Nanobody design against an Actinomycetes SUKH superfamily protein

An aspartate on a helix marks this site on a SUKH superfamily protein from Actinomycetes. Its charged side chain lies between a neighboring glutamate and a nonpolar patch of isoleucine, phenylalanine and leucine.

Target sequence: MASLDELIDAGGLVPPGEPFDWEQAEDVLQLRIPQDYRALVDAGGAGLWFDYIRVYAPGEQYSDRNLLDSNGVFEDLQIFWDNELSTPPDDLPAGARLIAWASTGTGPVLYWLVEPGSSTDPYPIYVQNADGDAWERFGMTTTDFLRGVQQNTVRSAFFAEEFLDRAQTFRAYSA

Starting nanobody (VHH), 113 residues: EVQLVESGGGVVQPGGSLRLSCVASRITRRLLLMAWYRQTPGNQRDWLATISLFFMKNYADSVKGRFTVSRDNAKNTVYLQMNSLRPEDTALYYCRDGINDYWGQGTLVTVSS

Co-folded model of the target and the binder:
């Protein structure tokens, strides 16, 4: 029934050998990590969904898969804006951060919008296009977003058009 | 101050590929924004690609789809993978620290039959 349970079943998720230290991750990031995302990553680890969406986890070997680097990713985003290499989303709230939690095979990146002073659950999901000049907003949980992509009921205009036709549902990086 | 050294240039036929490297040393500040440029004689340096510390990338339209910038932060090295090379890609290629405005000495790429 819940999107989480359906993703676990569809992906054939197997828990990684060592649990993730979510308390450390929240301390490093200075935000509350969404519970449904934590549960999904606890169930299967970081990996590739639909042969297309690379979901991050804390402590991954590579920076572009490591959730713990996502404050640095936001600093890079701000440097790109300051240098006119990309465009911020419209009406970004003062003090808000965009925290990357996934990327794609064609360039779009997926973020949580995290506002200061409160842990809003769910954080809206923002998607930046590959060229960095456009944004989409999705007001749903992380697992509802992924479930919606799987079911083709959530569609980003920025994603590759036909990635689901041949996709394996999930593959863990360590496998 | 930081020192940037490009390598990997050479002679290649049209349609070929090359991978350029830019090794940074004497680093006193993080290399937040690194870029590749190229220059033909008598012309200004043309921007090609930029990469941030955490791998955001942007490309000039003239090379988009053919060139890929990447970096290895453990080695302080930035790469430019150049595919489907054309005679007009013949140039001296430079890397640049875009924040502190340091340049390498360049590496020559020649695309000819």
């Amino acid at each position: 029934m819940a999107s989480l349970d359906e993703l676990i079943d569809a992906g054939g998720l197997v828990p990684p050998g060592e649990p993730f230290d979510w308390e450390q991750a929240e301390d490093v990031l200075q935000l509350r990590i969404p519970q449904d995302y934590r549960a999904l990553v606890d169930a299967g680890g970081a990996g590739l969904w639909f042969d297309y969406i690379r979901v991050y986890a804390p402590g991954e070997q590579y920076s572009d898969r490591n959730l713990l680097d996502s404050n640095g990713v936001f600093e890079d985003l701000q440097i790109f804006w300051d240098n006119e290499l990309s465009t911020p989303p419209d009406d970004l709230p003062a003090g808000a951060r965009l925290i990357a939690w996934a990327s794609t095979g064609t360039g779009p990146v997926l973020y949580w919008l995290v506002e200061p002073g409160s842990s809003t659950d769910p954080y809206p999901i923002y998607v930046q296009n590959a060229d960095g000049d456009a944004w989409e907003r999705f007001g749903m949980t992380t697992t509802d977003f992924l479930r919606g992509v799987q079911q083709n009921t959530v569609r980003s205009a920025f994603f590759a058009e036909e990635f689901l036709d041949r996709a394996q549902t999930f593959r863990a990086y360590s496998a | 101050e930081v020192q940037l050294v490009e390598s990997g240039g050479g002679v290649v036929q049209p349609g070929g590929s090359l991978r350029l490297s830019c090794v940074a040393s004497r680093i006193t500040r993080r290399l937040l924004l690194m870029a590749w440029y190229r220059q033909t004689p008598g012309n200004q340096r043309d921007w090609l690609a930029t990469i941030s510390l955490f791998f955001m990338k942007n490309y000039a339209d003239s090379v988009k789809g053919r060139f890929t910038v990447s970096r290895d932060n453990a080695k302080n090295t930035v790469y430019l993978q150049m595919n489907s090379l054309r005679p007009e890609d013949t140039a001296l290629y430079y890397c640049r620290d875009g924040i502190n405005d340091y340049w390498g000495q360049g590496t020559l790429v020649t695309v000819s039959s």

Residues are numbered sequentially along each chain, without an antibody scheme. All structures and effects on binding are computed, and none has been tested by experiment.

In the starting model, the binder's CDR2 loop surrounds that aspartate, Asp76, with Ser52, Phe54 and Met56, while Asn58 hydrogen-bonds to the backbone of target Leu85. From CDR1, Arg30 forms a salt bridge with target Glu75, and Leu32 and Leu33 together cover the patch of Ile79, Phe80 and Leu85. Substitutions are always in the binder. Each variant is made from and compared with the parent, the best design so far.

S52H/F54S ranks far worse than the starting design. Ser52 hydrogen-bonds to target Asp76 beside Phe80, and the binder's Phe54 lies against target Asp69, Gly72, Val73 and Asp76. The variant cannot be placed reliably on the target. Histidine may crowd the helix, and serine gives up a broad aromatic surface, but these effects cannot be separated.

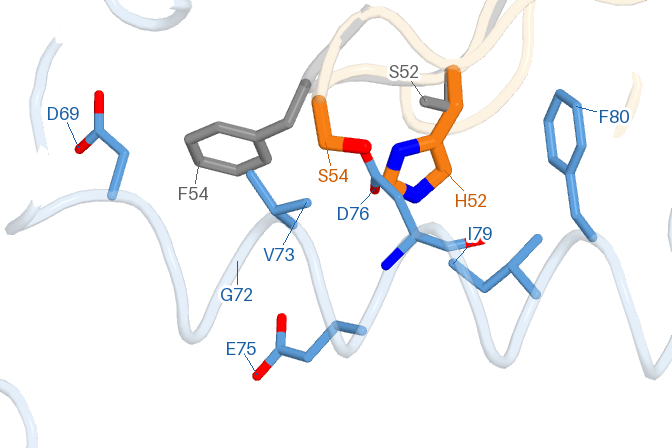
S52H/F54S laid onto the parent's pose near target Gly72, Asp76 and Phe80, with old side chains gray, new ones orange and target residues blue. Each close-up shows one of several predicted models, with close polar atoms joined by dashes; the text goes by what most predictions agree on, which may be fewer bonds.

S52A/M56L ranks better and becomes the parent. Ala52 loses the serine's hydrogen bond but stays against target Asp76 and Phe80. Leu56 gives up methionine's contact with target Val73 and keeps Asp76, Leu77 and Phe80. The binder's backbone at 53, 55 and 56 now joins that at 54 in bonding to Asp76. Together, the substitutions may let the loop close around the carboxylate, a natural partner for backbone NH groups.

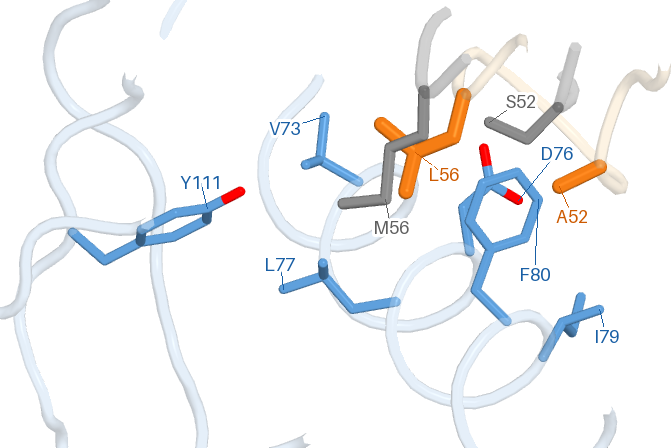
S52A/M56L with target Val73, Asp76, Leu77 and Phe80.

With L32N/L56D/I99L, the design ranks far worse. The parent's Leu32 meets target Ile79, its Leu56 meets Leu77 and Phe80, and Ile99 in CDR3 only grazes target Asn83. No dependable pose emerges for the variant. Making both leucines polar, with a new negative charge next to target Asp76, is a plausible cause.

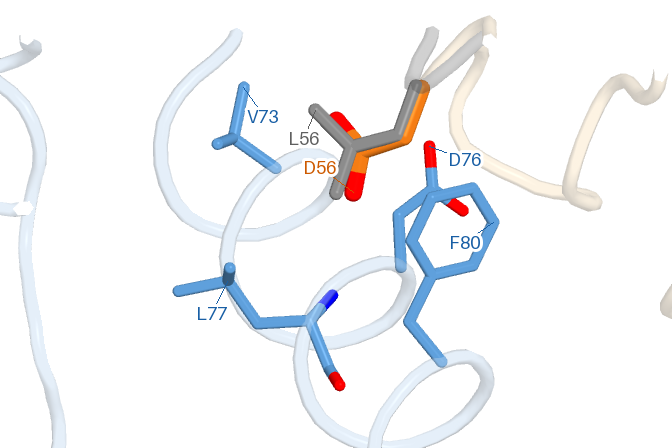
L56D laid onto the parent's pose beside target Asp76, Leu77 and Phe80.

T50E/A52R ranks far worse. Thr50 lightly touches target Phe80 and Leu85, while Ala52 is tucked against Asp76 and Phe80. The variant's placement is uncertain. Arginine could in principle pair with the aspartate, but it probably lacks room here, and glutamate would bring a charge to the nonpolar patch.

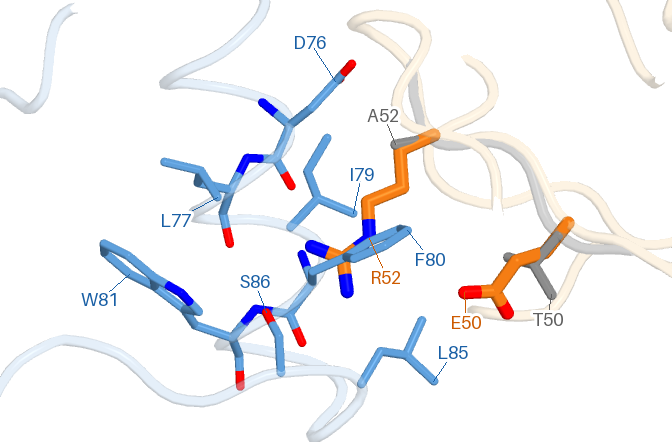
T50E/A52R laid onto the parent's pose near target Asp76, Phe80 and Leu85.

The combination F54G/L56I/I99Y ranks far worse, and its modeled complex is unreliable. Glycine removes the ring that rests on target Gly72, Glu75 and Asp76. Isoleucine branches closer to the backbone than leucine and could disturb the loop around Asp76, while tyrosine adds bulk near target Asn83. Any of these might contribute.

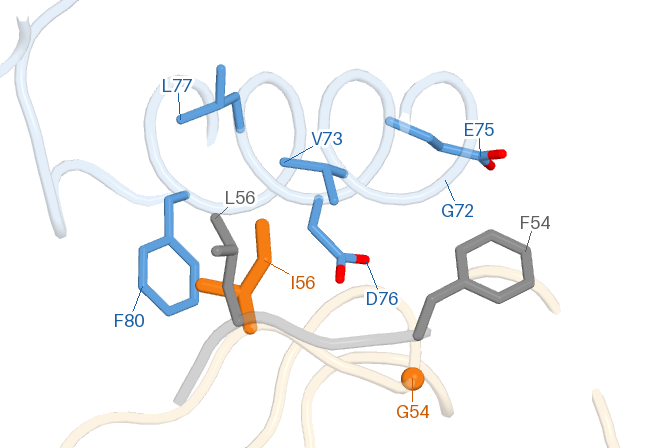
F54G/L56I laid onto the parent's pose by target Gly72, Glu75, Asp76 and Phe80.

L32A/L56M ranks far worse than the parent. The binder adopts a different pose: Ala32 touches target Asp76 and Phe80 as well as Ile79, and Met56 leaves its place by Leu77 for a faint contact with target Ala130. Methionine fits the original site in the starting design, so the shift probably depends on its context, such as the shortened residue 32.

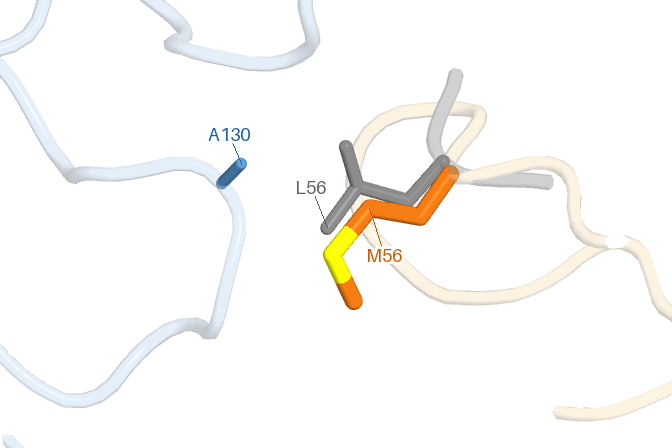
L56M near target Ala130, with the parent laid onto the variant's pose.

For L33F/K57M/I99N, the ranking is far worse. Phe33 keeps the leucine's contacts with target Ile79, Asn83 and Leu85 but loses Phe80. Met57 brushes Phe80 as lysine does, and Asn99 drops a marginal contact with Asn83. A rigid ring at 33 may fit the patch less well than leucine, though that change is not isolated.

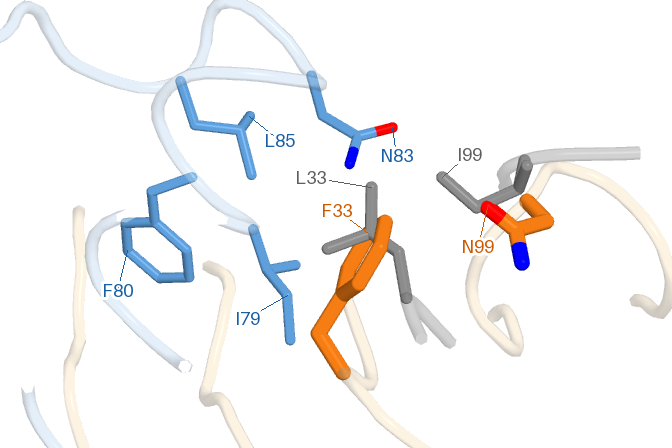
L33F/I99N with target Ile79, Phe80, Asn83 and Leu85.

L56W/K57E/I99D ranks far worse and yields no trustworthy pose. Tryptophan may be too large for the space Leu56 fills by target Leu77 and Phe80. Binder residues 57 and 99 hardly touch the target in the parent, but making both acidic could be unfavorable near an already acidic site.

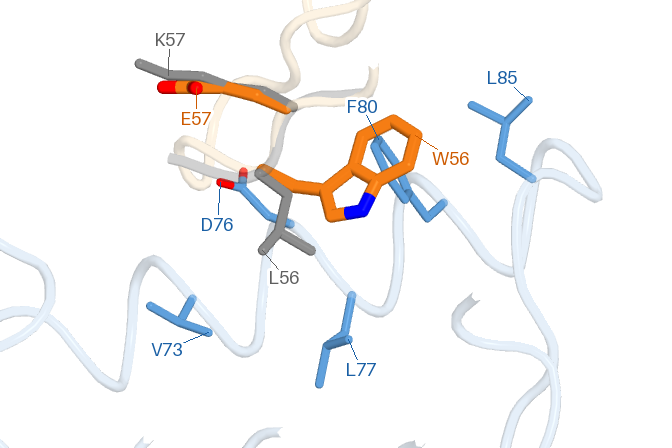
L56W/K57E laid onto the parent's pose near target Asp76, Leu77 and Phe80.

F54H/F55G/N58S ranks better, and all three substitutions carry forward. His54 keeps the phenylalanine's contacts with target Gly72, Glu75 and Asp76 and adds a hydrogen bond to Glu75. Gly55 sheds contacts with target Ser63, Asp69, Gly72 and Val73 yet retains its backbone bond to Asp76. Ser58 touches target Phe80 as asparagine does. The gain may come from the new polar bond, from glycine easing the turn, or both.

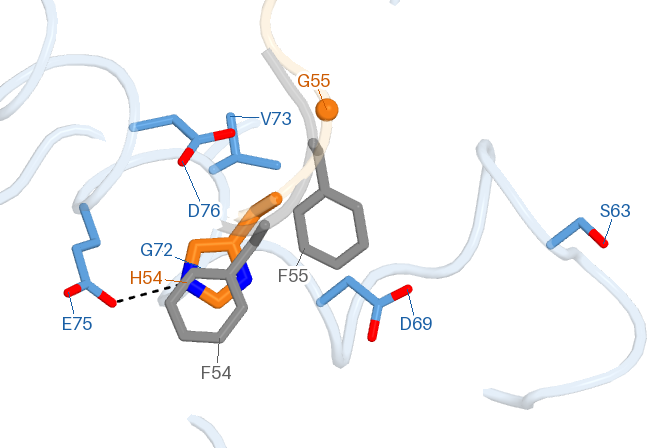
F54H/F55G with target Ser63, Gly72, Glu75 and Asp76.

R30I/L32V ranks far worse than this new parent. Ile30 has no lasting contact where arginine forms the salt bridge to target Glu75, and the shorter Val32 scarcely reaches target Ile79. CDR1 thus gives up both charge pairing and nonpolar contact, either of which could explain the drop.

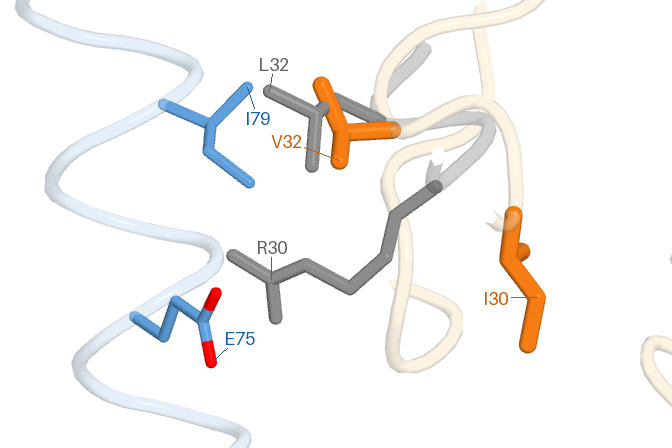
R30I/L32V opposite target Glu75 and Ile79.

The variant L33H/L56F/S58M ranks far worse. All three positions contact target Phe80 in the parent, and the new arrangement cannot be modeled with confidence. Histidine brings polarity to a largely nonpolar contact, while the larger side chains at 56 and 58 may crowd the target's ring.

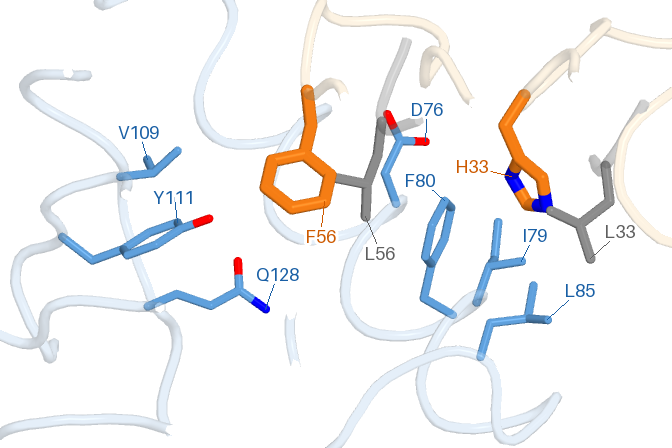
L33H/L56F with target Asp76, Ile79, Phe80 and Leu85.

With R29K/K57T/S58K, the design ranks better and takes over as parent. Binder residue 29 has no stable target contact before or after, and 57 still only skims Phe80. Lys58 keeps the serine's contact with target Phe80, extends to Leu85 and hydrogen-bonds to its backbone. A long hydrocarbon stem with a polar tip suits this edge of the patch, making Lys58 the likeliest contributor, although it is not tested alone.

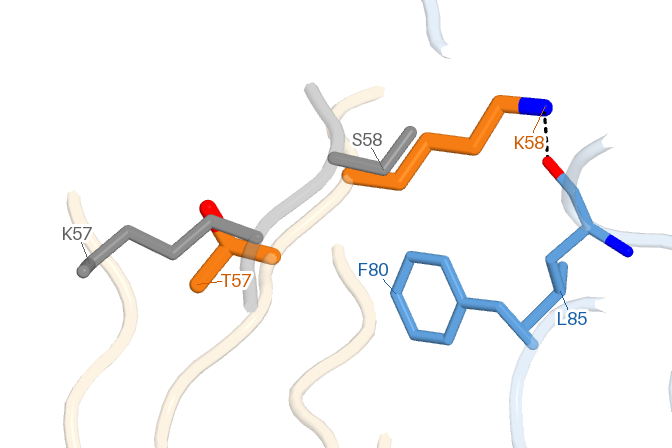
K57T/S58K beside target Phe80 and Leu85.

L33N/L53Y/K58Q ranks far worse, with no convincing placement on the target. Asparagine would cover target Ile79, Phe80 and Leu85 poorly compared with Leu33, and glutamine may not reproduce the lysine's fit at Leu85. The binder's Leu53 bonds to Asp76 through its backbone, so the contacts say little about tyrosine there.

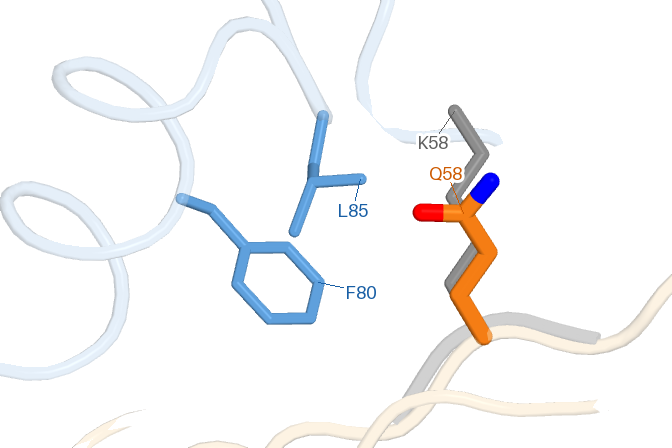
K58Q laid onto the parent's pose next to target Phe80 and Leu85.

G55F/K58N, which restores two starting residues, ranks far worse. Phe55 keeps the backbone bond to target Asp76 and adds a contact with Ser63. Asn58 still meets target Phe80 but loses both the packing and the hydrogen bond at Leu85. This suggests that reaching Leu85 is valuable, though losing glycine's flexibility may matter too.

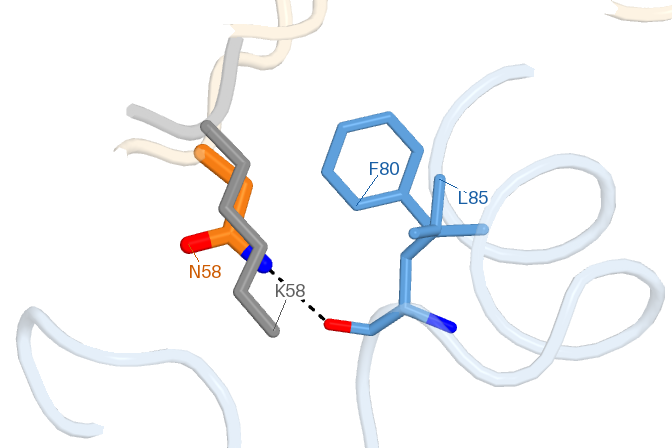
K58N with target Phe80 and Leu85.

Introducing R30G/A52S/L53N makes the design rank far worse. Gly30 loses the salt bridge to target Glu75. Ser52 regains its hydrogen bond to target Asp76, but the backbone bonds from binder positions 53 and 55 disappear. His54 turns from Glu75 to bond with target Gly72 and Asp76, and Thr50 settles against target Leu85. The new contacts apparently do not make up for those lost.

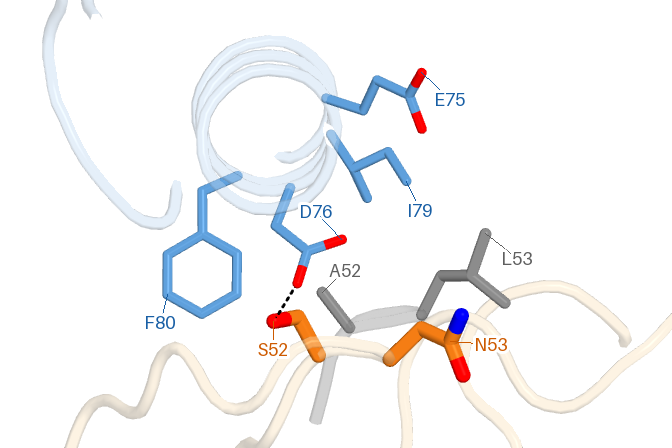
A52S/L53N with target Glu75, Asp76, Ile79 and Phe80.

A52K/L53Q/L56W ranks far worse, and its pose is unresolved. All three positions belong to the loop around target Asp76. Lysine and tryptophan probably overfill the spaces that Ala52 and Leu56 occupy against target Phe80, consistent with the earlier variants carrying large residues there.

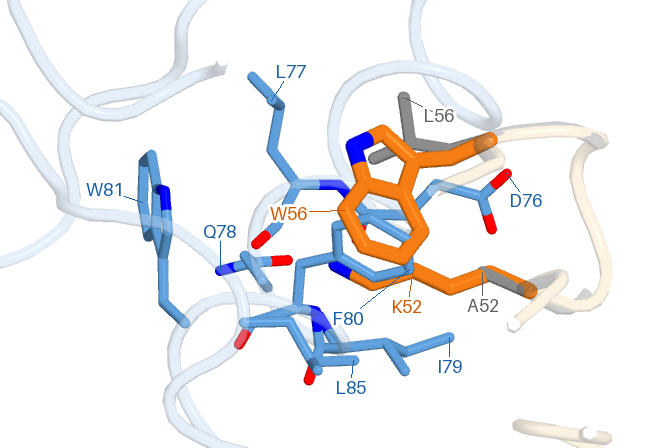
A52K/L56W laid onto the parent's pose near target Asp76, Leu77 and Phe80.

R30G/L33I/G55K ranks far worse. Gly30 cannot pair with target Glu75, and Ile33 loses target Phe80 while keeping Ile79, Asn83 and Leu85. Lys55 preserves the backbone bond to Asp76. In the framework, Lys64 gains a salt bridge to target Asp131, but the binder's Asp61 also comes close to that like charge. The CDR1 losses seem the simplest explanation.

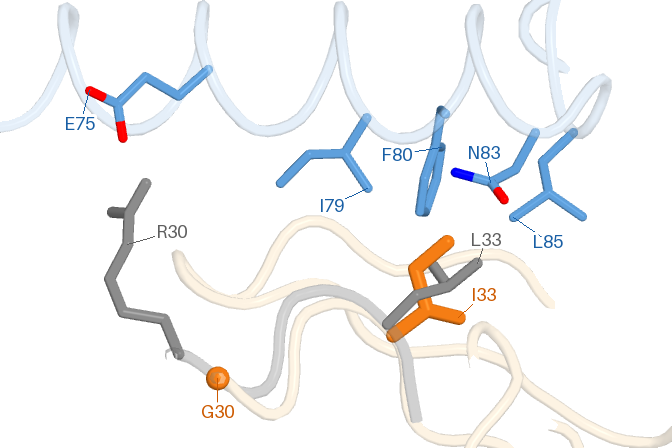
R30G/L33I with target Glu75, Ile79, Phe80 and Leu85.

The pair L56G/K58A ranks far worse. Gly56 retains the backbone bond to target Asp76 but none of the leucine's packing against Asp76, Leu77 and Phe80. Ala58 touches Phe80 and no longer reaches Leu85. That backbone bond appears insufficient without the surrounding side-chain contacts.

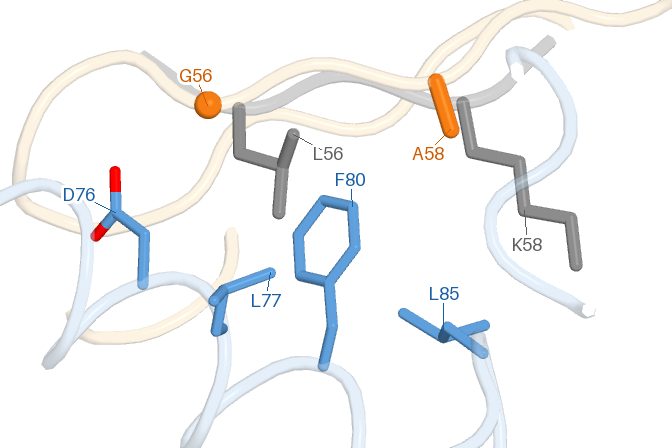
L56G/K58A with target Asp76, Leu77, Phe80 and Leu85.

The best design overall is the parent established by R29K/K57T/S58K. It differs from the start by R29K/S52A/F54H/F55G/M56L/K57T/N58K, ranks far better than the start, and has a confidently predicted interface.

Final sequence: EVQLVESGGGVVQPGGSLRLSCVASRITKRLLLMAWYRQTPGNQRDWLATIALHGLTKYADSVKGRFTVSRDNAKNTVYLQMNSLRPEDTALYYCRDGINDYWGQGTLVTVSS

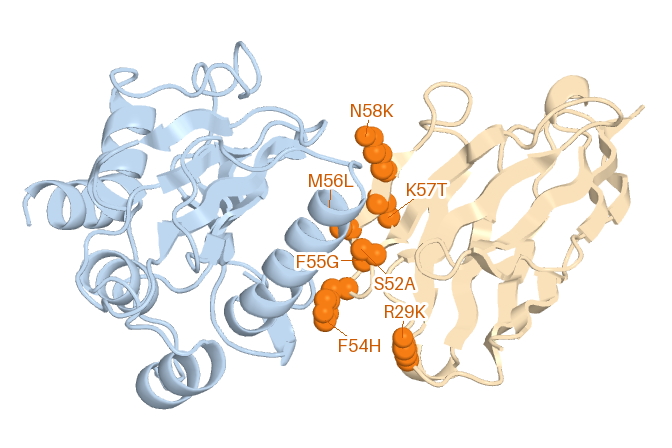
The final complex, with the target pale blue, the binder pale orange and side chains that differ from the start as orange spheres.

The predictions favor a binder that cups target Asp76 with the backbone of CDR2 positions 53 to 56 and covers the nonpolar patch around Phe80. In CDR2, the preferred combination is a small alanine at 52, a histidine at 54 that can bond to target Glu75, glycine at 55, leucine at 56 against target Leu77 and Phe80, and a lysine at 58 that reaches target Leu85. In CDR1, they favor Arg30 for its salt bridge to Glu75, with leucines at 32 and 33 over the patch. Binder positions 29, 57 and 99 make little or no direct contact.

Because substitutions always come in groups, each individual preference is an inference. For predicted binding, the changes to avoid are bulk at 52, an aromatic, acidic or missing side chain at 56, loss of Arg30, and shorter, polar or differently shaped replacements for the CDR1 leucines. The models favor close-fitting, moderately sized nonpolar side chains around Phe80, with the loop's backbone left free to meet Asp76.